Tuning a minibinder against an ACT domain-containing protein

The starting design is a 94-residue minibinder that lays one helix and one strand against its target, an ACT domain-containing protein from Alphaproteobacteria. All structures and changes in binding here are computed rather than measured.

Target sequence: MAGTLFGGKKPRIVEINGVPIEAELNPFMLFVCNQDKPGFIGSLGVTLGNAGVNIASFNLGRTAPGADAIALVSLDQVVGADVLEKVRALPHVTQVMPLRF

Starting binder: QSLERELEIALERMLAFKEFLKKTYDDVYIDAYLEDDTAYMALYLGGKIFLKMEFSKEQAKRLYKIVKNSKKKKYKVHYKPLKKLYNEIKKEEQ

The predicted pose of the binder on its target:
Amino acid sequence: MAGTLFGGKKPRIVEINGVPIEAELNPFMLFVCNQDKPGFIGSLGVTLGNAGVNIASFNLGRTAPGADAIALVSLDQVVGADVLEKVRALPHVTQVMPLRF
Amino acid sequence: QSLERELEIALERMLAFKEFLKKTYDDVYIDAYLEDDTAYMALYLGGKIFLKMEFSKEQAKRLYKIVKNSKKKKYKVHYKPLKKLYNEIKKEEQ
């Protein structure tokens, strides 16, 4: 058997907390639960950008329009407690969890 | 790079995430199962799936072989779930 017969597709995350999502594993990720209100993505981007944190990728999941949603954000670095608290303080954010892989 | 390396990364990162969650939660474990001809490895929190990763049946069989033949003690957490999944796949292939 050649090692490439099963190949091509990297393992990927397909669900978090009951919400469908699609993401590759990255060493530093941020999991954010929110109420799917306008402006969330922009506010998150500004908050991280003001802290000097680059976003490598951004993946969204939701169960229905207007329902609770999740964001799985790949970062270039670990974020500190002060940045996490600023994200937690954003309007309509219900949970923030740093993910280290 | 190689498929085997990508599978090893998935094993290591699933374990790392389990260890991270266990710092806060008590009921965190890894399991694996077959559903609609697709294989999954899942991290459970409080008896519910928290995170689910998708694999082909062939990738799942290779995951089991990697863990079975590995000398890395950290992979032992994956042995029982992957053995169960492997047996489910082989049963369907009969």

The binder's third strand pairs with the target's strand through backbone hydrogen bonds to R12, V14, E15 and N17. Its first helix lies across target P11, L25, M97, L99 and F101, and Q59 in its second helix hydrogen bonds to the backbone of target K9. Each step mutates the current lead, the best design so far, and is compared with it.

The first step, E6P, is predicted to leave binding unchanged. The glutamate in the first helix only grazes target K10 and P11, whereas proline rests against P11. Proline's tendency to strain a helix may offset that contact, and the starting design stays the lead.

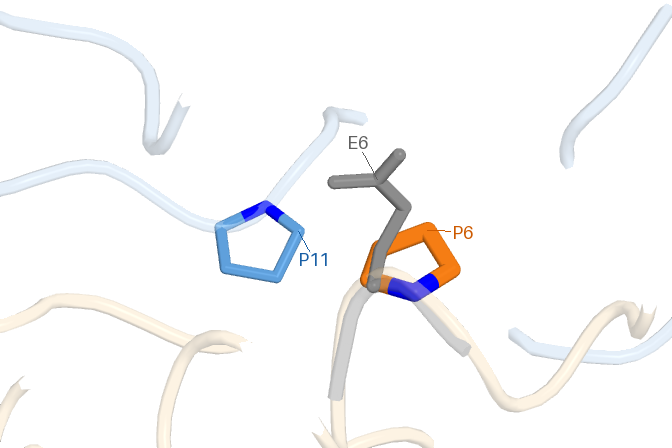
E6P beside target P11, with the old binder overlaid on the new pose, the old side chain gray, the new one orange and the target blue. In every panel, a dashed line is a polar contact in that particular model; the text follows the consensus of the predictions, so the two can differ.

With E6L/A16V, modelled binding improves greatly. Leucine settles against target P11, offering a nonpolar surface without proline's cost to the helix. Farther along, binder residue 16 trades contact with target F101 for M97, while binder R5 and E8 reach F101 and I9 reaches P27. Better hydrophobic packing is a plausible cause, though neither mutation can be credited alone. The pair becomes the current lead.

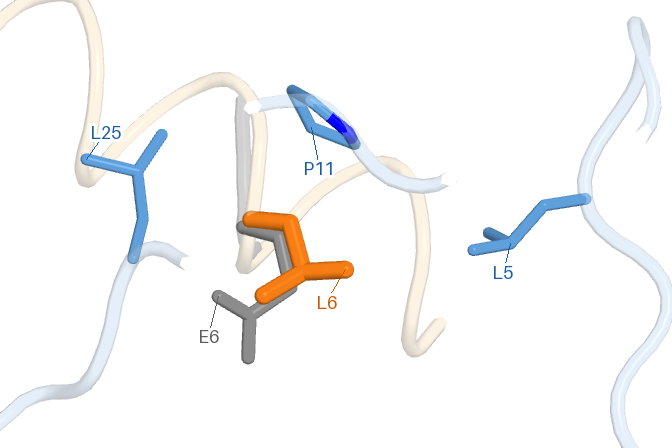
E6L with target L5, P11 and L25, the old binder overlaid on the new pose.

Carrying I9V/R13M/S56V, the binder probably binds about as well as the current lead. Valine keeps the isoleucine's contacts with target P27 and F101. Methionine gives up the arginine's hydrogen bond to the target N26 backbone and lies against I13, L25 and F101, while binder V56, in a loop, meets target F6. Gains and losses may cancel, and none of the three is kept.

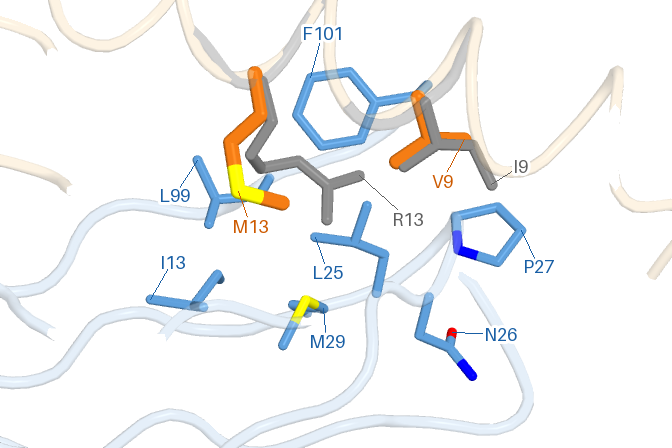
R13M and I9V with target I13, L25, N26, P27, M29, L99 and F101.

For Q59E, the prediction is severely impaired binding. The glutamine's hydrogen bond to the target K9 backbone disappears, and glutamate simply leans on P11. The two side chains are nearly the same shape, but glutamate cannot donate a hydrogen bond, which may explain the loss. The glutamine stays.

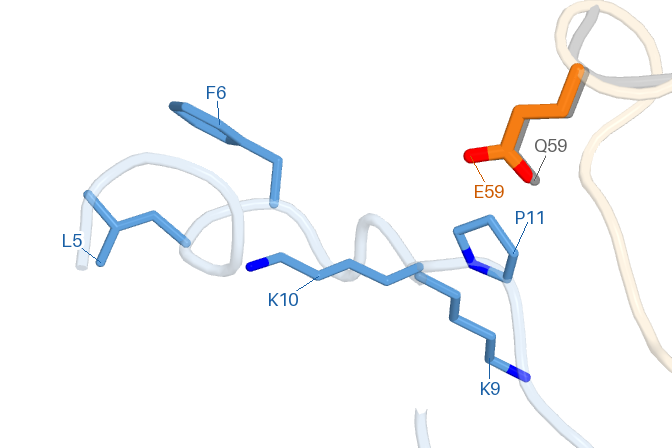
Q59E with target L5, F6, K9, K10 and P11.

For the R5K/K52Y variant, binding probably deteriorates sharply. In the lead, binder R5 touches target F101, while K52 pairs through its backbone with target V14 and E15. The variant cannot be placed reliably on the target, so there are no new contacts to explain the drop, and it is discarded.

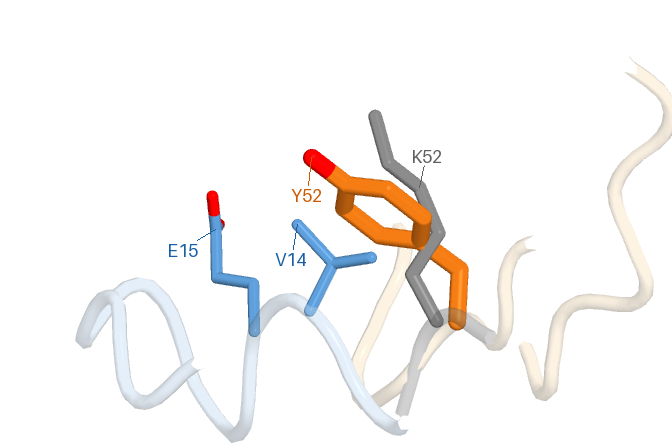
K52Y with target V14 and E15.

E8F/M53Y appears to compromise predicted binding badly. Binder E8 in the helix lies against target F101, and M53 in the strand against target I13. Rigid aromatic rings may not fit where these flexible side chains sit, but the modelled complex is too uncertain to show a clash. Both are dropped.

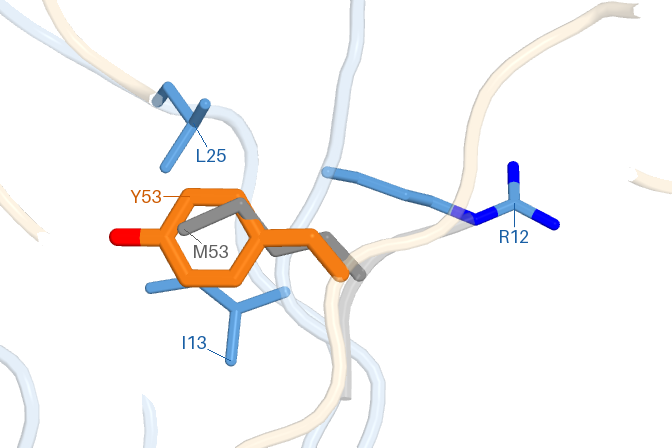
M53Y with target R12, I13 and L25.

M53S/E54A is predicted to weaken binding greatly. Serine removes most of the nonpolar side chain that meets target I13, and alanine cannot make the glutamate's salt bridge to target R12. Either loss could loosen the paired strands, though no dependable arrangement emerges to check this. The lead is unchanged.

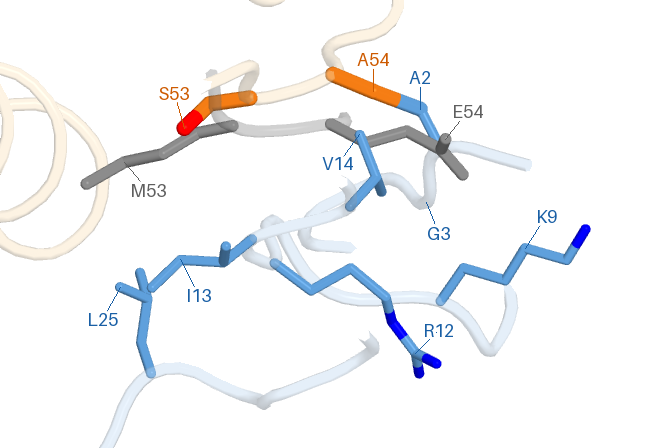
E54A and M53S with target A2, G3, K9, R12, I13, V14 and L25.

After I9T/E12L/F17Y, computed binding falls steeply. In the lead, binder I9 touches target P27 and F101, E12 touches F101, and F17 sits against F31, M97 and L99. Threonine and tyrosine bring hydroxyl groups to these nonpolar surfaces, which could be costly. With three changes and no trustworthy structure, that remains a guess, and the set is rejected.

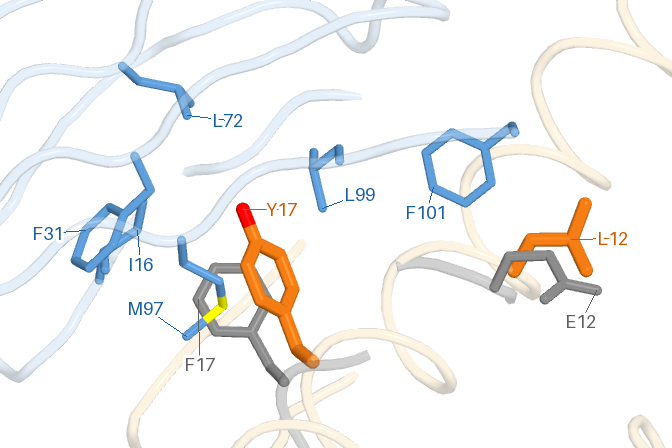
F17Y and E12L with target I16, F31, L72, M97, L99 and F101.

Carrying I9R/Q59M, the binder is probably weaker than the current lead. Arginine keeps contact with target P27 and F101, reaches N26 and hydrogen bonds to the L25 backbone. Methionine lies along target K9, K10 and P11 but loses the hydrogen bond to K9, and binder L6 slips off P11. The added contacts seem not to repay these losses, so neither mutation is kept.

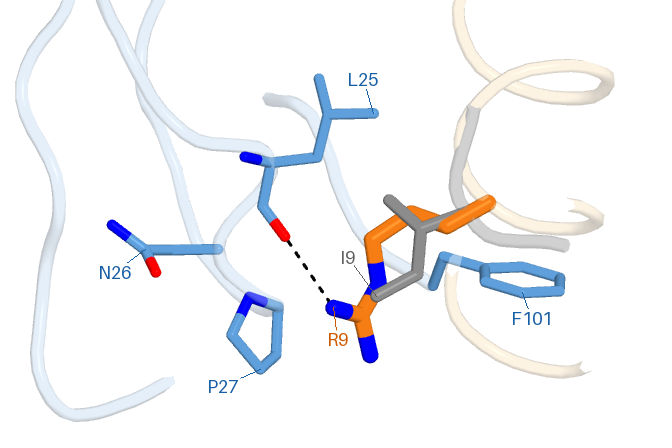
I9R with target L25, N26, P27 and F101.

The model's verdict on I9L is impaired binding. Leucine retains target P27 and F101 and adds L25 and N26, so the contacts do not explain the result. Touching more of the target need not mean fitting it better, and isoleucine stays.

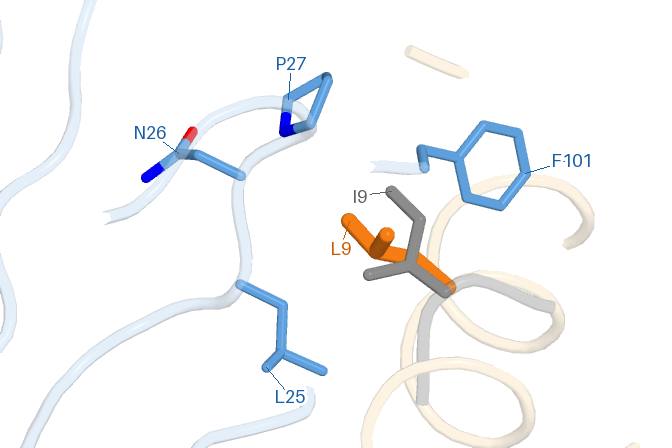
I9L with target L25, N26, P27 and F101.

For L6M/Q59R, binding probably deteriorates by a wide margin. The pair replaces both the leucine on target P11 and the glutamine bonded to target K9, and the model finds no convincing way to dock it. The result fits the earlier losses at binder position 59, although the methionine may contribute. The lead stands.

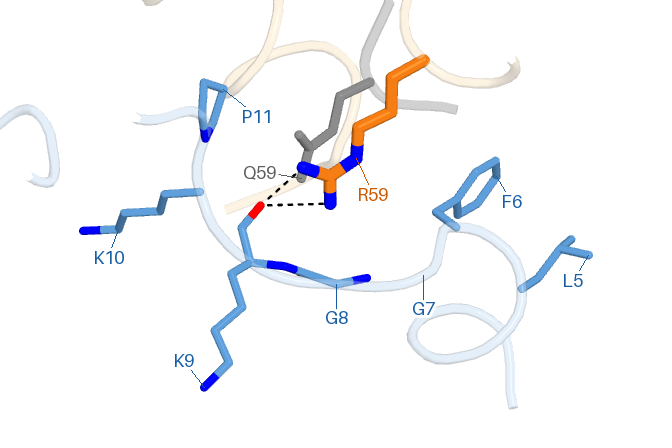
Q59R with target L5, F6, G7, G8, K9, K10 and P11.

E58F/Q59Y appears to compromise binding in the model. Binder residue 58 makes no lasting contact either way. Tyrosine hydrogen bonds to the backbone of target G8 instead of K9, while binder F17 loses target M97 and binder L51 loses target I16. A bond to the neighbouring residue may be a poor substitute for the original, and the pair is set aside.

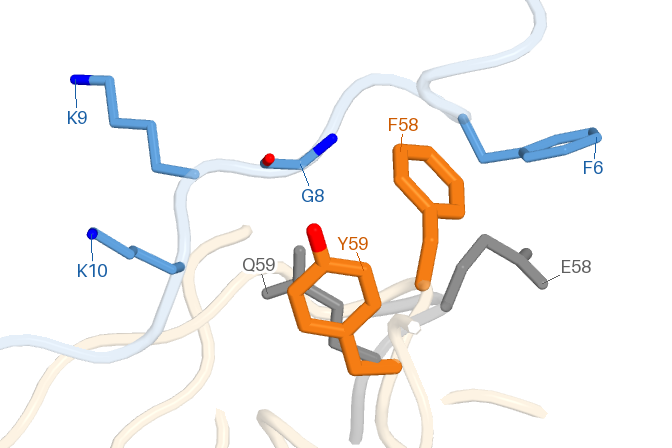
Q59Y and E58F with target F6, G8, K9 and K10, the old binder overlaid on the new pose.

E54P/F55L is predicted to weaken binding drastically. Binder E54 holds target R12 by both backbone pairing and a salt bridge, and F55 covers target P11. Proline has neither a charge nor a backbone NH, so it may disrupt the pairing, while leucine removes an aromatic ring. The predicted complex is too unreliable to separate these effects, and both are dropped.

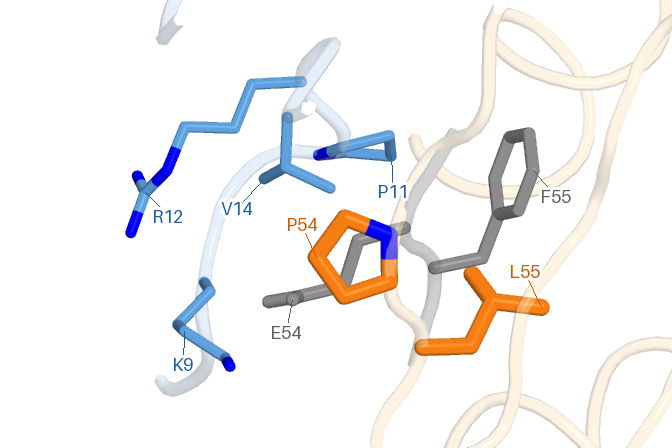
E54P and F55L with target K9, P11, R12 and V14.

With R13M alone, predicted binding improves. Arginine hydrogen bonds to the target N26 backbone and touches L99, whereas methionine nestles against target I13, L25 and F101, a greasy patch that seems to prefer an uncharged partner. Binder R5 also gains a hydrogen bond to the target F101 backbone, and binder L6 reaches L25. This suggests that I9V, S56V or both masked the benefit earlier. R13M joins the current lead.

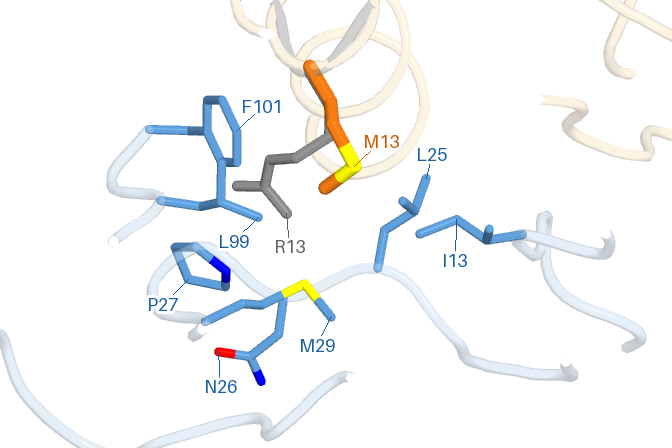
R13M with target I13, L25, N26, P27, M29, L99 and F101.

Carrying L7I, the binder is probably no different from the current lead. The leucine's contact with target P11 fades, while binder Q59 picks one up. This helix position seems to contribute little, and leucine is retained.

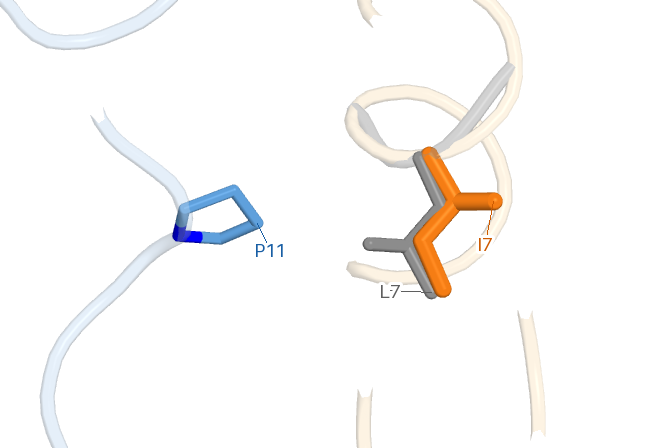
L7I beside target P11.

For M13F/F20M/F50W, the prediction is improved binding. Binder F13 keeps target I13, L25 and F101 and extends to M29, L72 and L99, apparently filling the hydrophobic pocket more completely. Binder M20 keeps target M97 but lets go of Q95. In the strand, W50 preserves the contacts with target I16 and N17 and adds a hydrogen bond to N17. The credit cannot be divided, and all three are carried forward.

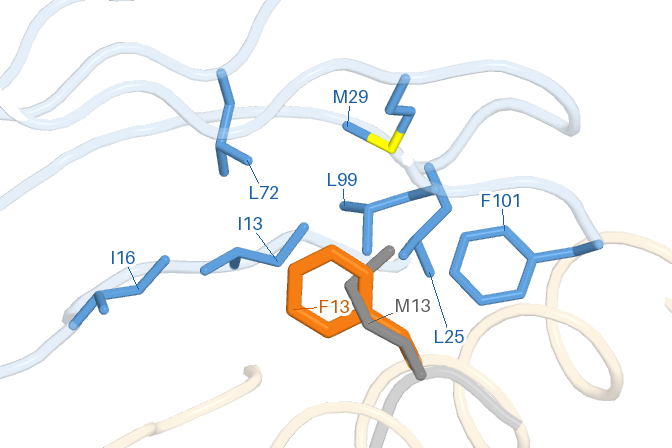
M13F with target I13, I16, L25, M29, L72, L99 and F101.

That design is the best overall. It differs from the start by E6L/R13F/A16V/F20M/F50W, has a confidently modelled interface and is predicted to bind far better.

Final binder: QSLERLLEIALEFMLVFKEMLKKTYDDVYIDAYLEDDTAYMALYLGGKIWLKMEFSKEQAKRLYKIVKNSKKKKYKVHYKPLKKLYNEIKKEEQ

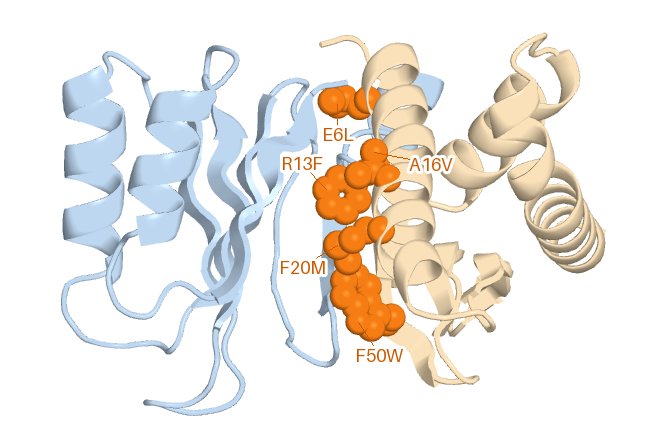
The final complex, with the target pale blue, the binder pale orange and side chains that differ from the start as orange spheres.

The predictions favor a binder that brings nonpolar helix side chains to this target's hydrophobic face. Binder position 13 does better with methionine than arginine, and the best design puts phenylalanine there, among target I13, L25, M29, L72, L99 and F101. Around it, that design has leucine at binder position 6 on target P11, isoleucine at 9 on P27 and F101, phenylalanine at 17 on F31, M97 and L99, and methionine at 20 on M97.

They also favor an intact strand from binder positions 50 to 55, with an aromatic residue beside target I16 and N17, methionine on I13, glutamate opposite R12 and phenylalanine on P11. Binder position 59 is best left as glutamine, bonded to the target K9 backbone. The clearest single mutations to avoid are Q59E and I9L. Changes at binder positions 52 to 55 and added hydroxyls at 9 and 17 also look risky, although those predicted losses all come from combined mutations.